Designing a minibinder for a PilZ domain-containing protein

The target is a PilZ domain-containing protein from Pseudomonadota.

Target sequence: MSQIDPNETQTMFKPVHRDRRALPRVTLSCPGKVILPGGDVVNVMIYDLSRDGLQIRCGKKAAHAINPSGKAVKDGAAPLEIQVLFYVPLDSGKGRVKAKGKLMYFSLIAPDIVTLGLKFKSISSSGVEHLRSVVKSALEAL

Starting binder: MIKLKESEVVLIEYVDFRYEYRIIIVDLNTDSFLGILQLEDGIATEEEAKRIAKEKYGLTPVDQ

Every structure and binding outcome here is computed, not measured.

1. We begin with E40K, at a binder glutamate in the third strand that has no steady target contact. The variant's predicted affinity sinks far below the starting design's. It cannot be placed reliably on the target, and the contacts don't explain why.

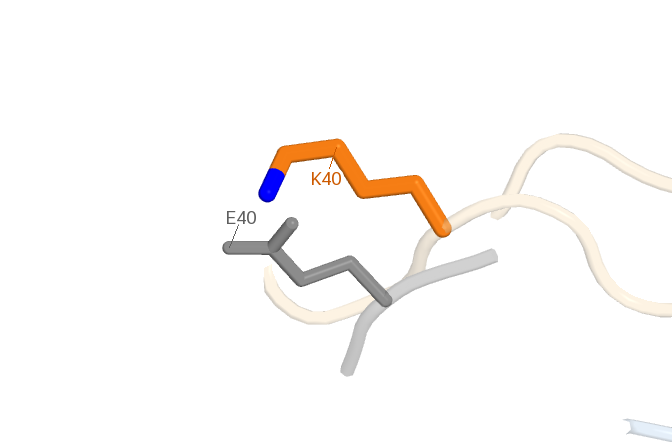
The E40K swap, with no target residue near enough to draw; close-ups show old side chains in gray, new ones in orange and target residues in blue. Only one of the repeated predictions is pictured each time, with dashes for its possible hydrogen bonds; the text counts only contacts that most of the models share.

2. Next comes V15L/F33N. The binder's Val15 rests on the target's Tyr105, while its loop residue Phe33 lies against His64, Gly70, Phe106 and Val114. Predicted affinity falls sharply. Leu15 still meets Tyr105, and Asn33 keeps Phe106 and a backbone hydrogen bond to Gly70, but loses His64 and Val114 as the binder shifts. A small polar side chain probably suits this largely nonpolar patch poorly, though either swap could contribute.

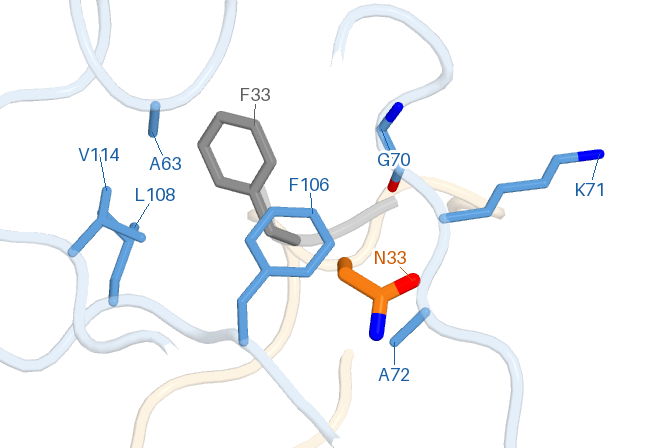
F33N among target residues including Gly70, Phe106 and Val114.

3. Now take E20D/N29K. The binder's Glu20, in the second strand, forms salt bridges with the target's Arg18 and Arg25; its Asn29 has no steady partner. Computed affinity increases, and we keep both swaps. The shorter Asp20 only grazes Arg25 and Lys29 finds no partner, so the contacts don't explain the gain.

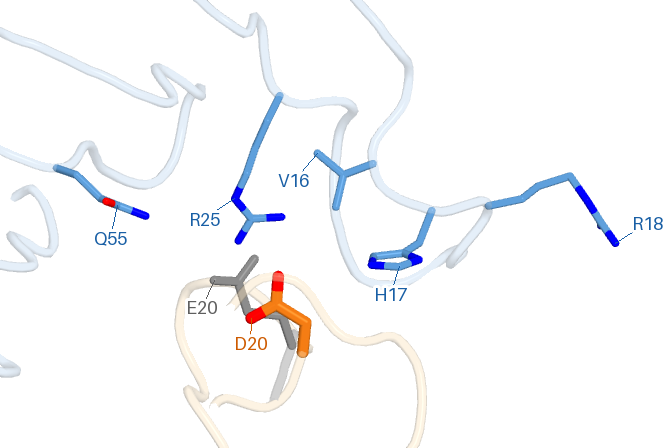
E20D near the target's Arg18, Arg25 and Gln55.

4. E13K reverses a charge in the binder's first strand, where Glu13 just brushes the target's Tyr105. The prediction is an improvement on the best design so far, and the swap stays. Lys13 comes within faint reach of the target's Asp75, so trading repulsion for attraction may help even without a steady salt bridge.

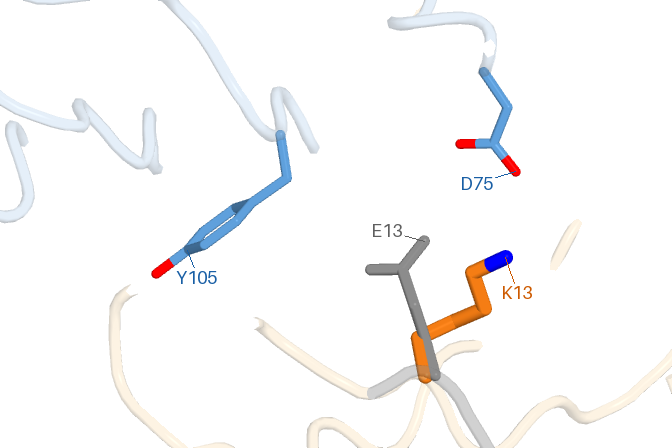
E13K with the target's Asp75 and Tyr105.

5. Consider Y14F/F17L. The binder's Tyr14 makes no lasting contact, but its loop residue Phe17 nestles against the target's Gly53, Met104, Tyr105, Gly117, Leu118 and Lys119. For predicted binding, the pair is very harmful. No dependable complex emerges. Glycines leave room for a flat ring, which leucine may fill poorly, although Y14F could share the blame.

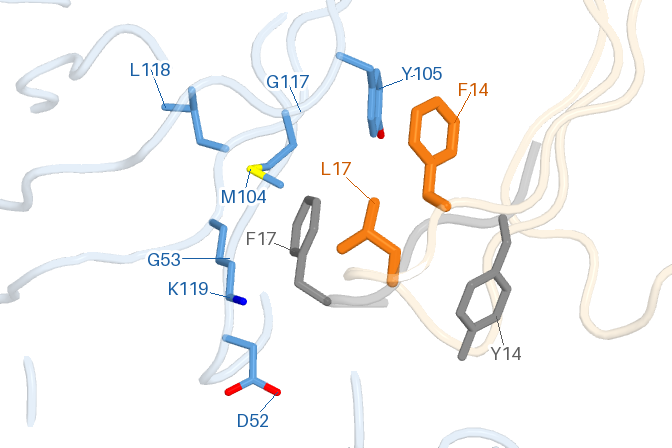
Y14F/F17L laid onto the earlier design's pose, with the target's Gly53, Met104, Tyr105 and Gly117.

6. In K13L/L37I, the binder's Lys13 starts out grazing the target's Asp75, and its third-strand Leu37 leans on Leu108 and Ile109. The swaps are expected to weaken the complex greatly. The binder's placement becomes uncertain. Losing the positive charge may matter, as may branching the side chain closer to the backbone at 37.

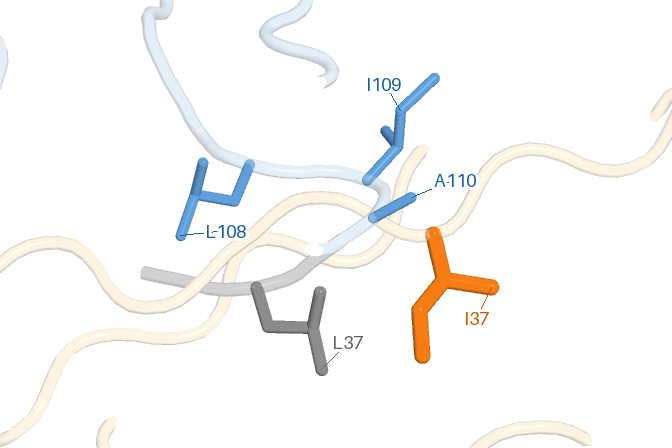
L37I laid onto the earlier design's pose, beside the target's Leu108, Ile109 and Ala110.

7. We turn to D31L/L37Q. The binder's loop residue Asp31 makes a backbone hydrogen bond to the target's Ala72 and a salt bridge to Lys74; Leu37 covers the target's Leu108 and Ile109. Predicted affinity drops far below the best design so far. Leu31 merely skims Gly70 and Lys71, Gln37 hardly reaches Leu108, and the binder's Leu34 loses Leu108 too. Both polar anchoring and hydrophobic cover seem to suffer.

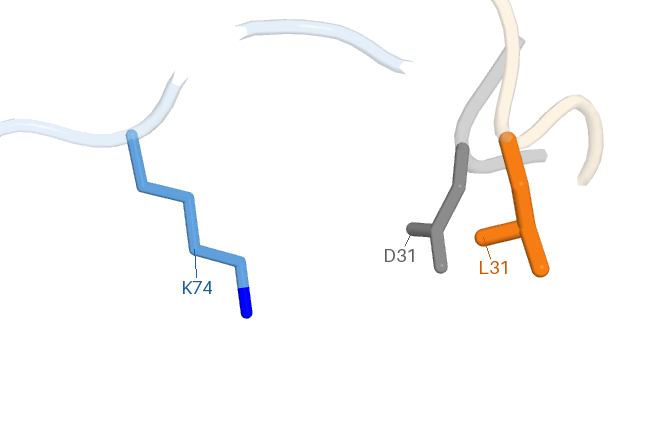
D31L with the target's Lys74.

8. D31R/F33Y changes the binder's Asp31, paired with the target's Ala72 and Lys74, and its Phe33, seated against Ala63, His64, Gly70, Phe106 and Val114. Modelled affinity falls steeply. There is no trustworthy arrangement to inspect. Arginine might repel Lys74, or the tyrosine hydroxyl might be awkward to bury.

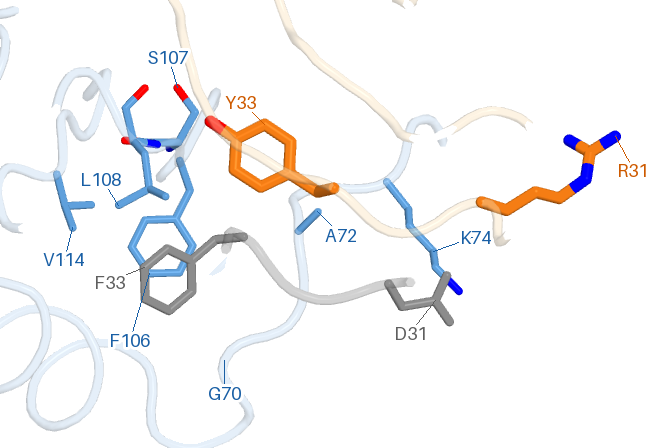
D31R/F33Y laid onto the earlier design's pose, with the target's Gly70, Ala72, Lys74 and Phe106.

9. Next is F17M/D41S. The binder's Phe17 occupies the patch around the target's Met104 and Gly117, and its Asp41 hydrogen-bonds to Gln55 while sitting near the like-charged Asp48. Computed affinity decreases greatly. The complex is left unresolved. Flexible methionine may replace a rigid ring badly, and serine may be too short to reach Gln55.

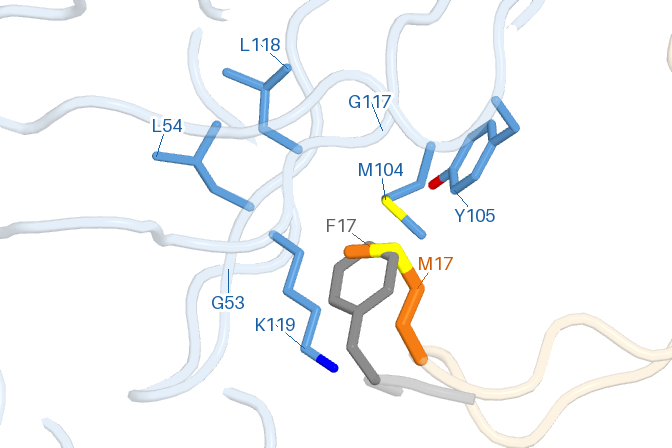
F17M among the target's Gly53, Met104, Tyr105 and Gly117.

10. With Y19H/A44S, we change the binder's Tyr19, which lightly touches the target's Asp19, and its Ala44, which has no steady contact. The prediction is a regression from the best design so far. His19 settles on the target's Ala22. The binder's Arg18 trades its salt bridge with the target's Asp48 for hydrogen bonds to the backbone of Asp48 and Gly53, and the binder's Arg22 lets go of Ser107. Those losses may outweigh the gains.

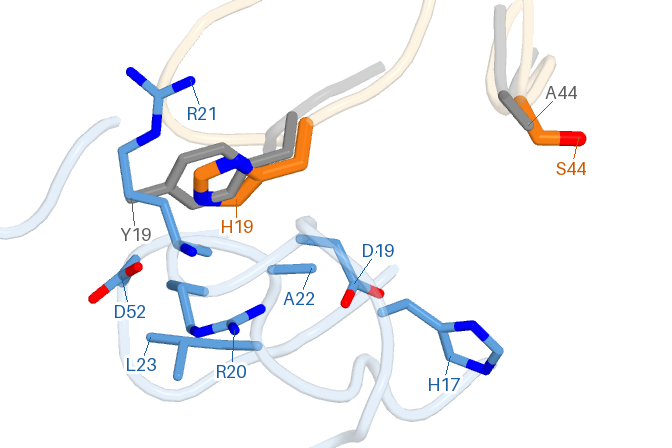
Y19H/A44S, with target residues including Asp19, Ala22 and Asp52.

11. F33L/L34A alters neighbors in a binder loop: Phe33, which spans the target's Ala63, His64, Gly70, Phe106 and Val114, and Leu34, which meets Lys60 and Leu108. The pair is very harmful to predicted binding. Leu33 gains Ser107 and Leu108 but leaves the helix carrying Ala63 and His64, while Ala34 scarcely reaches Leu108. The smaller side chains probably cover too little surface.

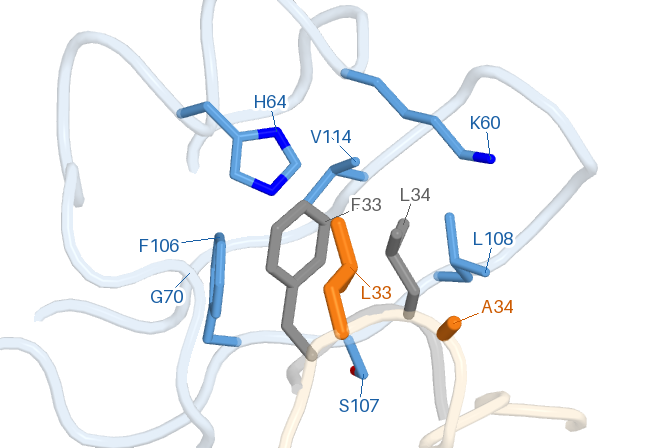
F33L/L34A with the target's Lys60, His64, Phe106 and Leu108.

12. Y14R/F33W replaces the binder's unengaged Tyr14 and its Phe33, lodged between the target's helix and Phe106. The swaps are expected to leave the complex about as strong, and we keep neither. Trp33 retains the old contacts and adds Lys60, Ala72 and Leu108, suggesting room for a larger ring. But Arg14 approaches the target's like-charged Arg21, and the binder's Phe17 loses Tyr105, so gains and losses may cancel.

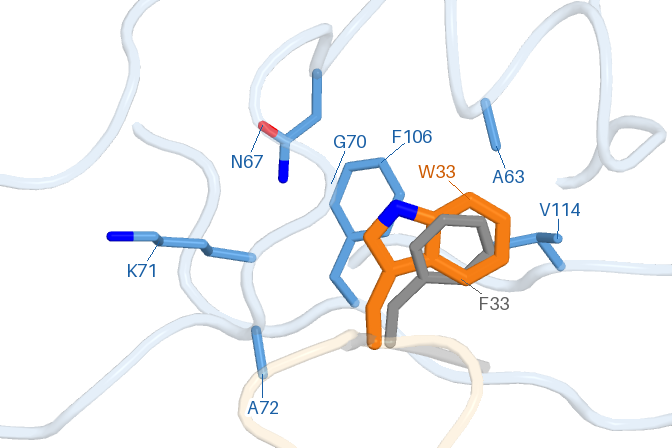
F33W among the target's Ala63, Gly70, Ala72, Phe106 and Val114.

13. Now F33L/L37W, where the binder's Phe33 bridges the target's helix and Phe106, and its Leu37 lies on Leu108 and Ile109. Predicted affinity sinks far below the best design so far. Trp37 extends to Ala110 and Pro111, but Leu33 again abandons the helix. The binder's Asp31 loses the target's Ala72 and Lys74, and its Leu34 loses Leu108. Extra contact at 37 apparently cannot offset a loosened loop.

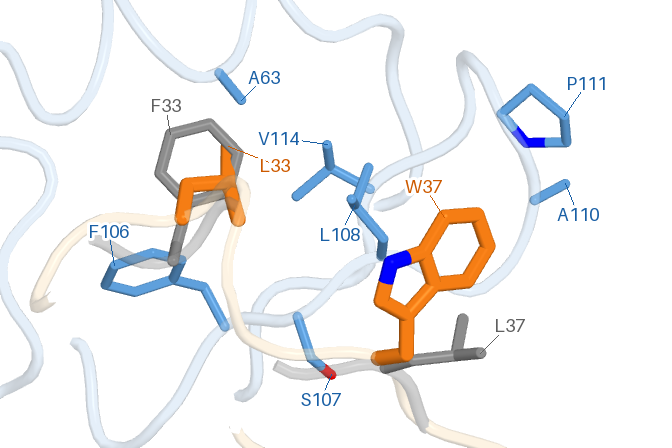
F33L/L37W with the target's Ala63, Phe106, Leu108, Ala110 and Pro111.

14. E6K/T30S changes two binder loop residues, neither in steady contact with the target. Predicted affinity rises, and both swaps carry forward. The new side chains also find no partners, but the binder's Arg18, Phe33 and Leu34 gain the target's Gln55, Asn67 and His64, respectively. The effect is probably indirect, and it comes despite Asp31 losing its salt bridge to the target's Lys74.

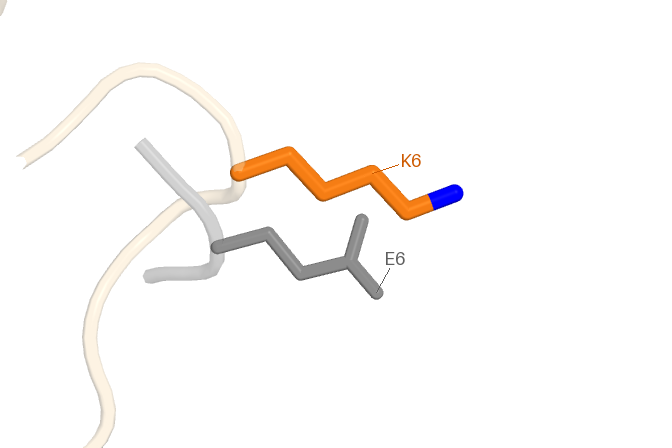
E6K, with no target residue near enough to draw.

15. Take F17W/Q38H. The binder's Phe17 sits against the target's Gly53, Met104, Gly117 and their neighbors, while its Gln38 touches Ile109 and makes a backbone hydrogen bond with Leu108. Computed affinity decreases sharply. No convincing binding position appears. Tryptophan may overfill the site, or histidine may disturb the strand pairing.

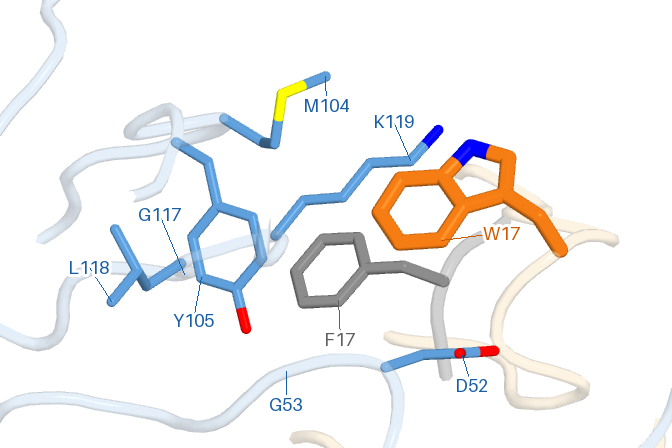
F17W laid onto the earlier design's pose, with the target's Gly53, Met104, Gly117 and Lys119.

16. K13E restores the binder's original glutamate where Lys13 grazes the target's Asp75. The prediction is a regression from the best design so far. Glu13 has no steady contact, and the binder's Asp16 loses a salt bridge to the target's Lys119. Together with trial 4, this isolates a preference for lysine over glutamate, plausibly electrostatic.

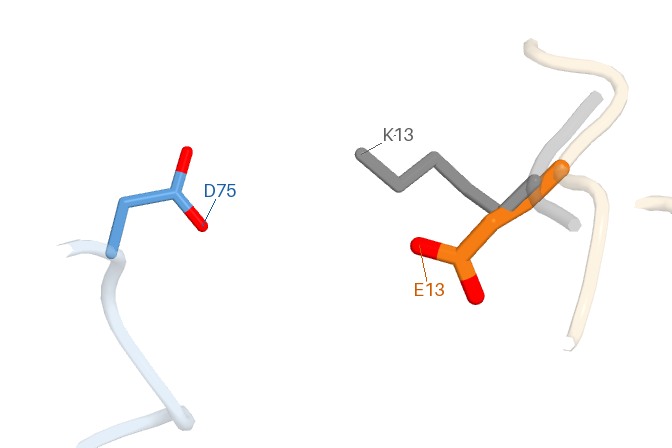
K13E with the target's Asp75.

The overall best comes from trial 14 and carries E6K/E13K/E20D/N29K/T30S. It is predicted to bind far better than the start, with a confidently modelled interface.

Final binder: MIKLKKSEVVLIKYVDFRYDYRIIIVDLKSDSFLGILQLEDGIATEEEAKRIAKEKYGLTPVDQ

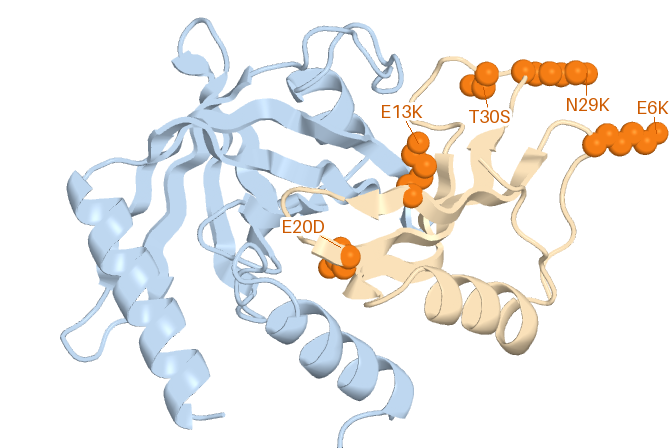
The final complex, with the target pale blue, the binder pale orange and the side chains changed from the start as orange spheres.

So what does this target want? The predictions favor phenylalanine at binder position 17, over the target's Gly53 and Gly117, and a large aromatic at 33, between the target's helix and Phe106; tryptophan appears tolerated there. They favor hydrophobic cover from the binder's Val15 on the target's Tyr105, and from Leu34 and Leu37 on Leu108, whose backbone pairs with the binder's Ile36 and Gln38.

Around that core, the favored design uses binder Asp16, Arg18 and Asp20 to complement the target's Lys119, Asp48 and Arg25. Binder Tyr19, Arg22 and Asp41 hydrogen-bond to the target's Asp52, Ser107 and Gln55, and Asp31 holds Ala72 through its backbone.

The predictions favor lysine over glutamate at binder position 13, but argue against the same swap at 40. They also discourage replacing Phe17 or Leu37, shrinking Phe33 or Leu34, and putting leucine or arginine at 31, though that evidence comes entirely from paired swaps.